Scientist: A loop arginine, held between two binder aspartates, marks this site on the halobacterial output domain-containing protein from Haloprofundus.

The target is: MSAQNYVSGASIPSDYCTLFNPCVDSVVEELVRTVSALRNSSPTEITPLYTAVDPDALETLFGESATGARPNGRVVTFDYEGFEVTVRSPGCITLSPVETA

The starting nanobody, numbered sequentially, is: DVQLVESGGGLVQPGGSLRLSCAASGFTFSTPDMGWFRQAPGKEREFIGAISAITGRAYYADSEQGRFTISRDNSKNTLYLQMNSLRPEDTAVYYCAKGIYYGLVSDDPDDYDYWGQGTLVTVSS

Folding the sequences together gives this model.
């Protein structure tokens, strides 16, 4: 499923946002799929996620068992495949291109 | 027995700078993510930023406007917070915290299992 966020016309927008349903979707699978699409690569051709973040912790914190109304929400941040990735409760992923030197 | 001890707080004038230290013991310092939080009088504990154990990169709360820098010296088991351009609203007790997870930088205090006792920073003219 492609993201529905507006794009400013650049090849990679300044931020790319996508949503997932933690009740039926895996945050790890959705993240890898989204990054693969943005980089025009297959999931097996991009950097393994565990080199950037603990994928089991992501699944625990943003999976079905963590669903519900959390008053303050949770935000997790890491760099992956040239993006600063922000995962926000209940199921929002934002990818911001990291400036390369 | 995990211990975190913050130091370096004190009174500073607006526009000034201060470097906080967090001395750590009782665990392998390089393996957890480490973070800084602060609590102003009458407010909830606020995330400042954290450093990833996997990549060594620091990440900051959106509300931080580039004035603070987190660094880590594994040879001294010490986490640092460099604070520049201090304002009266930065007055708070500053806490260092040890993350529960490896390689997961979170802004949620519930994702940190050990905390220092804090060091008071007062920004006043």
């Amino acid at each position: 499923m492609s993201a529905q966020n507006y794009v400013s016309g650049a090849s990679i927008p300044s931020d790319y946002c996508t949503l997932f349903n933690p009740c039926v979707d895996s945050v790890v699978e959705e993240l890898v799929r989204t990054v693969s699409a943005l980089r025009n690569s297959s999931p097996t051709e991009i950097t393994p996620l565990y080199t950037a973040v603990d994928p089991d912790a992501l699944e625990t914190l943003f999976g079905e068992s963590a669903t519900g109304a959390r008053p303050n929400g949770r935000v997790v941040t890491f760099d992956y495949e040239g993006f600063e990735v922000t995962v926000r409760s209940p199921g929002c992923i934002t990818l911001s291109p990291v400036e390369t030197a | 027995d995990v211990q975190l001890v913050e130091s370096g707080g004190g009174l500073v004038q607006p526009g000034g700078s201060l470097r906080l230290s967090c001395a750590a013991s009782g665990f392998t310092f390089s393996t957890p993510d480490m973070g800084w939080f602060r609590q102003a009088p009458g407010k909830e504990r606020e995330f400042i930023g954290a450093i990833s154990a996997i990549t060594g990169r620091a990440y900051y709360a959106d509300s931080e406007q580039g004035r603070f820098t987190i660094s880590r010296d594994n040879s001294k088991n010490t986490l640092y917070l460099q604070m520049n351009s201090l304002r009266p609203e930065d007055t708070a007790v500053y806490y260092c915290a040890k993350g529960i997870y490896y390689g997961l930088v979170s802004d949620d205090p519930d994702d940190y299992d050990y905390w220092g006792q804090g060091t008071l920073v007062t920004v006043s003219s």

How do they meet?

Colleague: Structures and rankings here all come from prediction, with no experiment behind them. The binder's CDR3 covers a hydrophobic patch around target L61, pairs with the strand at target V75 and T77, and forms salt bridges with target R70 and R74. CDR2 meets target A52 and D79. Each step mutates the template, the best design so far.

Scientist: What does S106->P do in CDR3?

Colleague: S106 only grazes target R74, V75 and V76. The variant ranks far lower, with no reliable pose. Proline may distort the backbone between two strand-pairing residues.

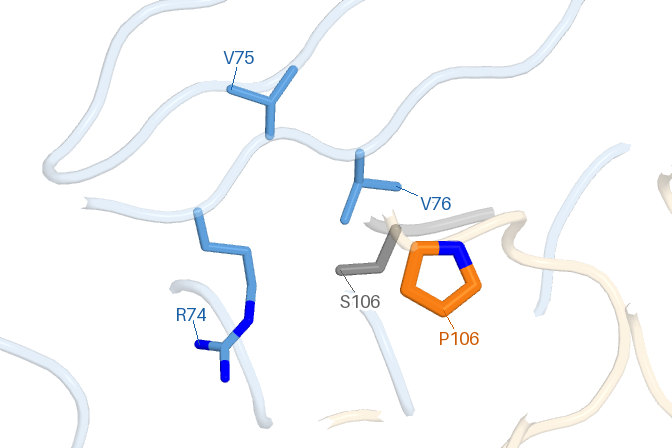
S106->P, overlaid on the earlier pose, near target R74, V75 and V76, with the old side chain gray, the new orange and the target blue. Throughout, dashed lines are the polar contacts of just the one model drawn; the text counts only contacts that most of the models share.

Scientist: And V105->S with S106->V?

Colleague: Binder V105 shares a backbone hydrogen bond with target T77, beside the lightly engaged S106. This pair ranks far lower and cannot be placed confidently. Strand pairing may suffer, through either mutation.

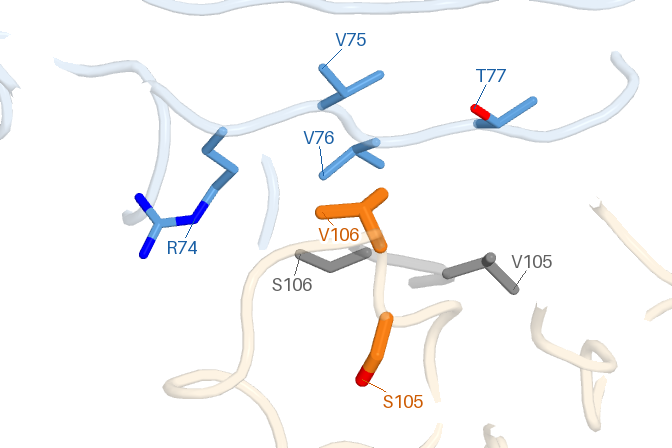
V105->S and S106->V, overlaid on the earlier pose, beside target R74 through T77.

Scientist: What about I54->R in CDR2?

Colleague: I54 rests against target T51, A52 and V53. Arginine ranks higher and enters the template. It hydrogen-bonds to the backbone of target T51 and A52, whose carbonyls probably suit a donor. Elsewhere, binder D62 gains a salt bridge to target R88, while binder Y59 leaves target F78 and D79.

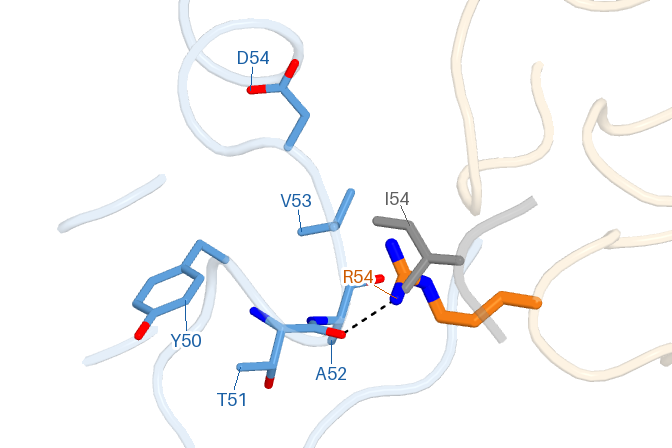
I54->R beside target Y50 through D54.

Scientist: How does S106->Q fare?

Colleague: The serine skims target R74 through V76. With glutamine, the design ranks far lower and its placement is uncertain. There may be room here only for a small residue.

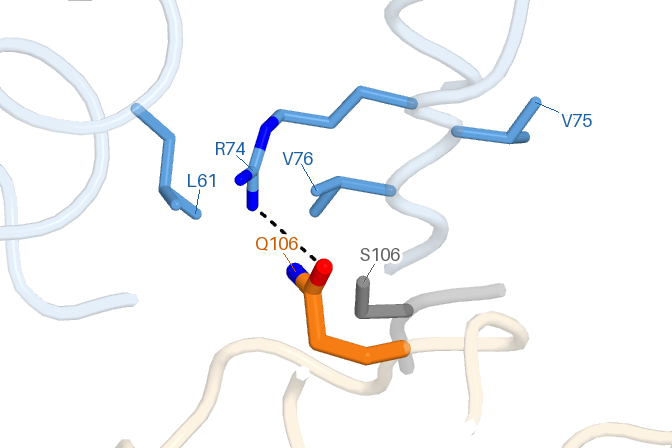
S106->Q with target L61, R74, V75 and V76.

Scientist: Suppose P32->A comes with D107->N?

Colleague: P32, in CDR1, has no lasting target contact, while D107 lies against target V75 and hydrogen-bonds to its backbone. The combination ranks higher, and both carry forward. Their own contacts are unchanged, but binder R54 gains a bond to target D79's backbone, and binder Y102 engages target V53 and D54. The benefit may be indirect, and neither mutation can take sole credit.

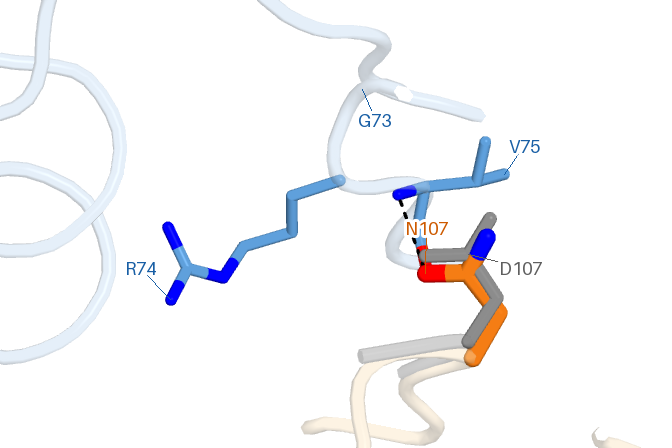
D107->N beside target G73, R74 and V75.

Scientist: What happens with G103->L in CDR3?

Colleague: G103 brushes target A52, V53, T77 and F78. Leucine ranks far lower. It contacts target V53, but binder Y102 loses that contact and binder R54 loses target A52, suggesting that a side chain here displaces its neighbours.

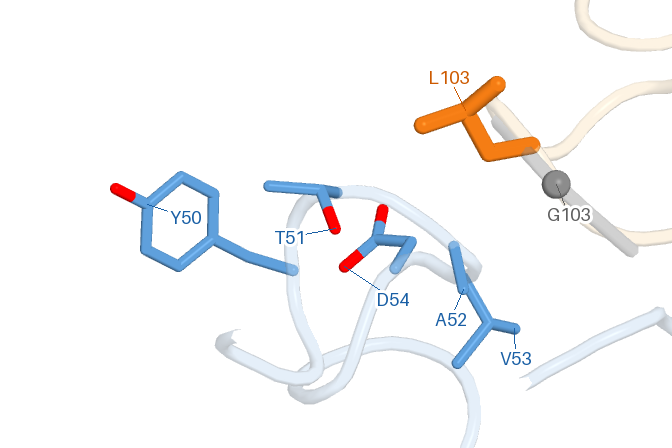
G103->L near target Y50 through D54.

Scientist: And G103->F?

Colleague: Replacing the same lightly touching glycine, phenylalanine ranks lower. It lies against target A52 and V53, while binder Y102 loses its backbone bond to target D54. Crowding is again plausible, though size alone cannot explain why leucine does worse.

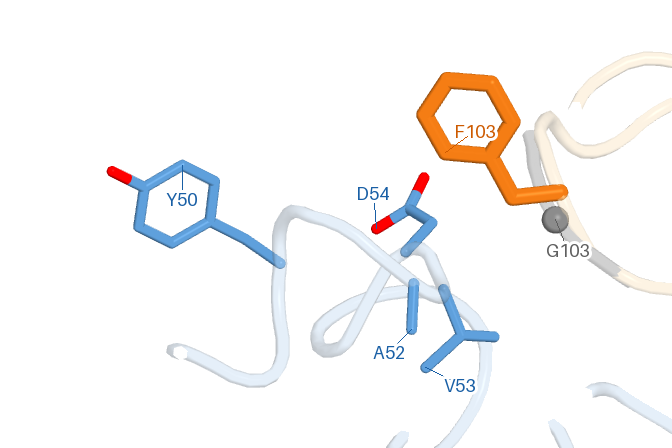
G103->F with target Y50, A52, V53 and D54.

Scientist: What of R54->G plus Y101->F?

Colleague: R54 bonds to the backbone of target A52 and D79, and Y101 leans on target A57 and L61. The result ranks far lower. Phenylalanine keeps the tyrosine's contacts, whereas glycine holds none, so losing arginine is the likelier cause, though it is not isolated.

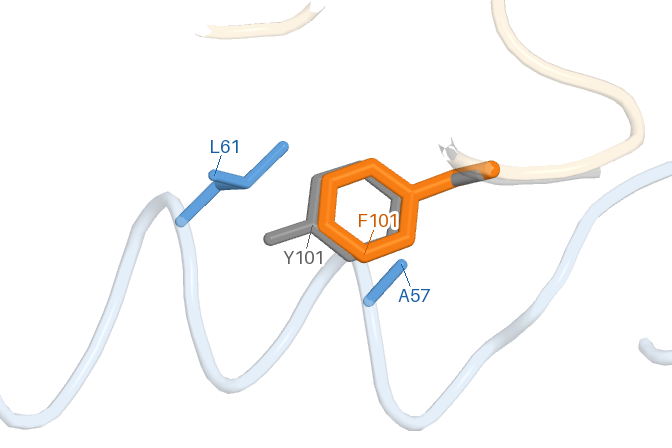
Y101->F beside target A57 and L61.

Scientist: How about Y102->G with L104->F?

Colleague: Y102 touches target V53 and shares a backbone bond with target D54; L104 sits on target V53, L61 and V76. The ranking is about level, so the template stays. Glycine keeps the backbone bond, and phenylalanine spreads over target A57, L58, L61, V76 and F78. Wider packing might offset the lost tyrosine ring.

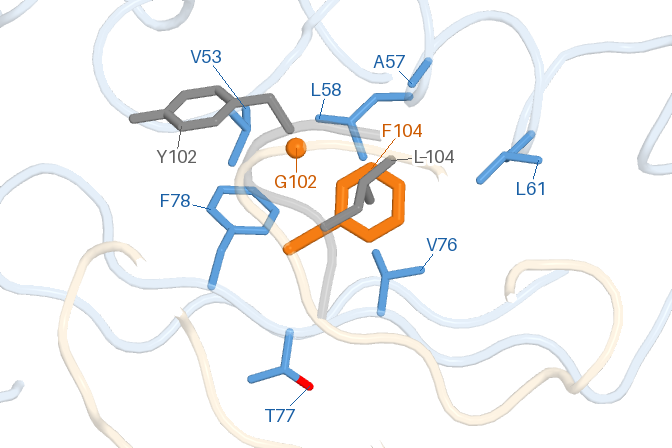
Y102->G and L104->F with target V53, L58, L61, V76 and F78.

Scientist: What follows from R54->D and T55->N?

Colleague: R54 donates hydrogen bonds to target A52 and D79, and T55 scarcely reaches that D79. This variant ranks lower. The asparagine bonds to target D79, but the new aspartate finds no stable partner, probably because it cannot donate to backbone carbonyls.

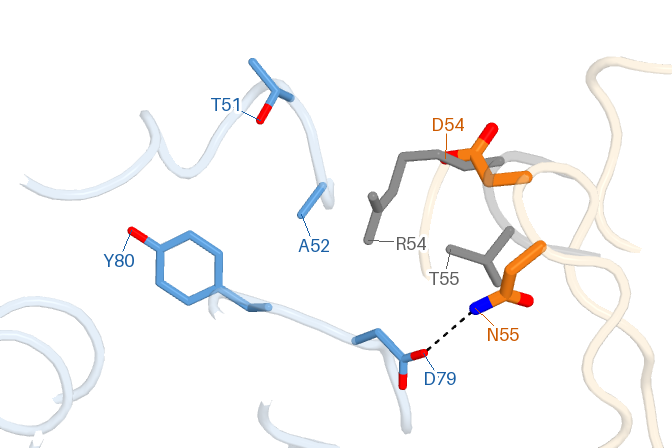
R54->D and T55->N near target T51, A52, D79 and Y80.

Scientist: And R54->L together with G103->W?

Colleague: These replace the arginine bonded to target A52 and D79 and the glycine skimming target V53. Together they rank far lower. Leucine touches target A52 without hydrogen bonds, tryptophan covers target T51 through V53, and binder Y102 loses target V53 and D54. Added hydrophobic contact apparently cannot make up for those losses.

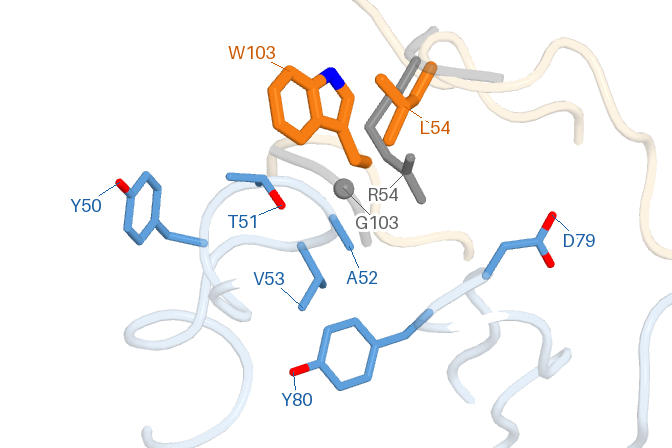
R54->L and G103->W with target Y50 through V53, D79 and Y80.

Scientist: What does D111->G do in CDR3?

Colleague: D111 touches target L61 and forms a salt bridge with target R74. Without it, the design ranks far lower. Glycine makes no steady contact, and binder D62 loses target R88. Binder D110 picks up target R74 without rescuing the design, so the acid's exact placement seems to matter.

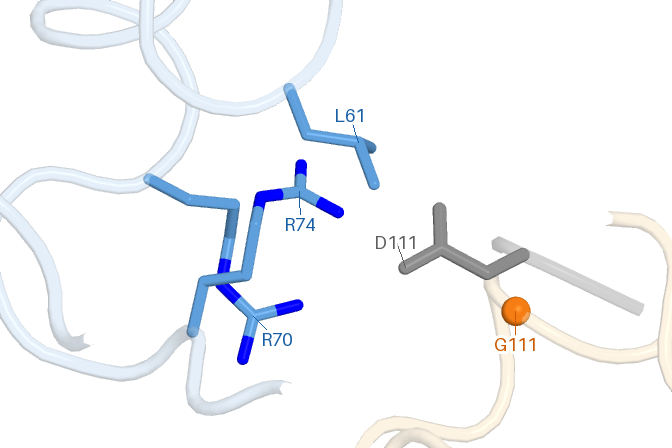
D111->G beside target L61, R70 and R74.

Scientist: Where does T55->Q with Y102->K land?

Colleague: T55 grazes target D79, while Y102 holds target V53 and D54. The pair ranks lower. Glutamine settles against target D79, but binder R54 and R57 lose contacts there, and lysine hardly engages the tyrosine's partners. Either disturbance could be responsible.

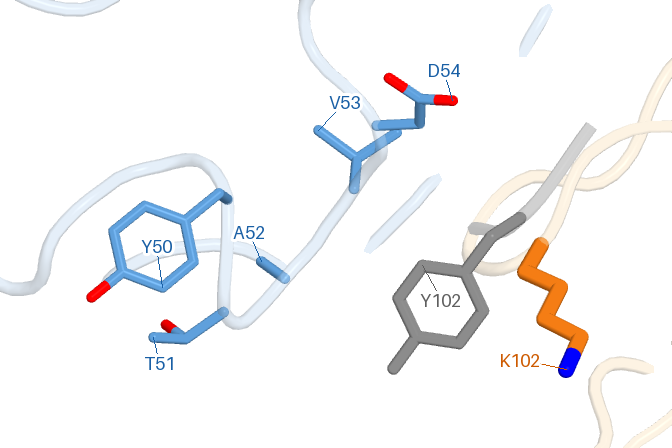
Y102->K near target Y50 through D54.

Scientist: And N107->S with D108->E?

Colleague: N107 bonds to target V75's backbone, and D108 forms salt bridges with target R70 and R74. These mutations rank lower. Serine preserves the asparagine's contacts, but glutamate bridges only to target R70, merely resting against R74. The longer acid may fit less well, although serine could contribute.

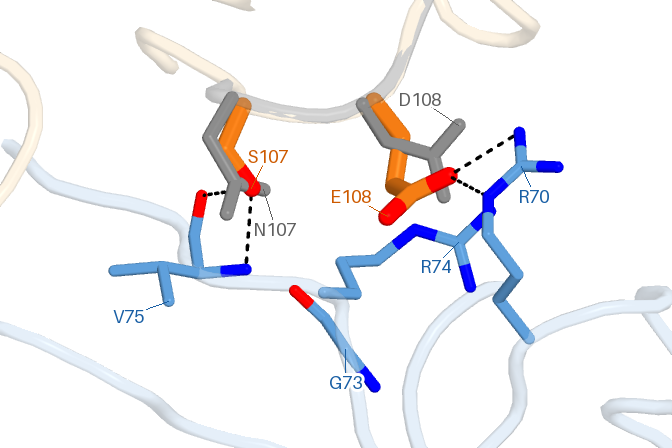
N107->S and D108->E with target R70, G73, R74 and V75.

Scientist: What about Y102->R with L104->F?

Colleague: Y102 meets target V53 and D54, and L104 meets target V53, L61 and V76. This design ranks higher and becomes the template. Arginine keeps the tyrosine's contacts and adds hydrogen bonds to the backbone of target Y50 and V53. Phenylalanine extends to target A57, L58 and F78. Since the same phenylalanine with glycine at binder 102 only draws level, arginine's bonds probably make the difference.

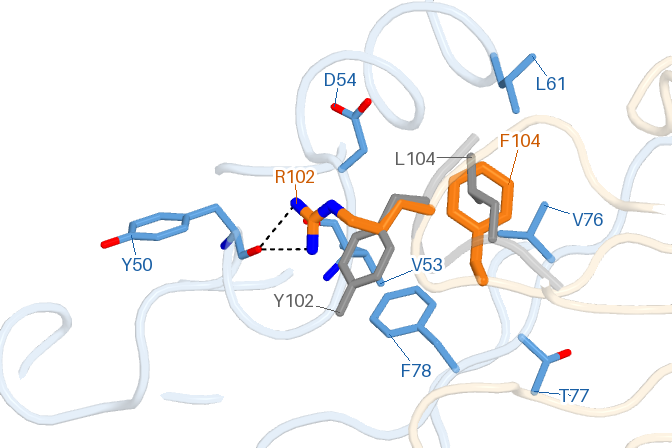
Y102->R and L104->F with target Y50, V53, D54, L61 and F78.

Scientist: How does F104->V compare?

Colleague: F104 spans the target's hydrophobic patch, including V53, L61 and F78. Valine ranks about the same, leaving the template unchanged. It reaches only target V76, and binder R54 and R102 lose some bonds. The contacts do not explain this tolerance.

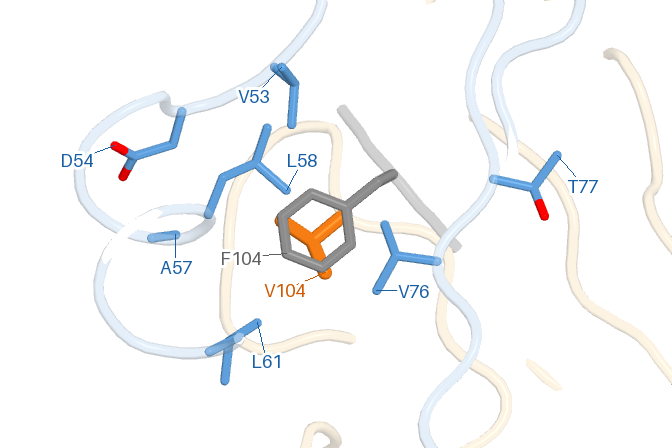
F104->V near target V53, A57, L58, L61 and V76.

Scientist: Which design is best overall?

Colleague: The one carrying P32->A, I54->R, Y102->R, L104->F and D107->N. It ranks far higher than the start, with a confidently predicted interface.

Its sequence is: DVQLVESGGGLVQPGGSLRLSCAASGFTFSTADMGWFRQAPGKEREFIGAISARTGRAYYADSEQGRFTISRDNSKNTLYLQMNSLRPEDTAVYYCAKGIYRGFVSNDPDDYDYWGQGTLVTVSS

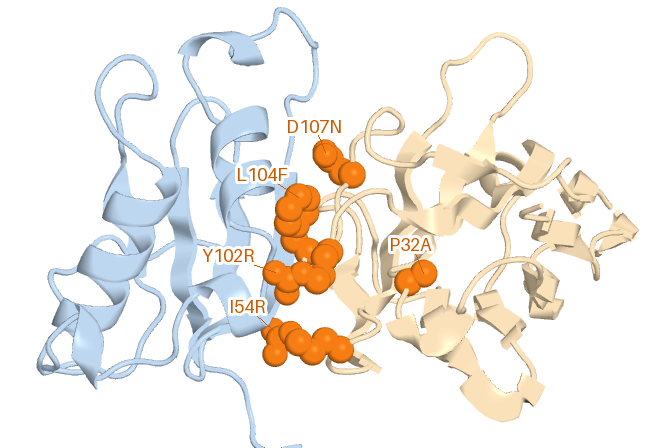
The final complex, target pale blue and binder pale orange, with side chains differing from the start as orange spheres.

Scientist: So what does this target want from a binder?

Colleague: The predictions favor arginines at binder 54 and 102, donating hydrogen bonds to the target backbone around Y50 through V53 and at D79. They favor aspartates at binder 108 and 111, facing the target's loop arginines, and backbone pairing from binder 105 and 107 to target T77 and V75. Binder Y101 and a hydrophobic residue at 104, where size seems flexible, cover the patch around target L61.

They also favor keeping binder G103 and S106 small. Avoid bulk at either, proline at 106, and removing the acid at 111. Replacing binder R54 or lengthening D108 also looks unfavorable, though that evidence comes only from paired mutations.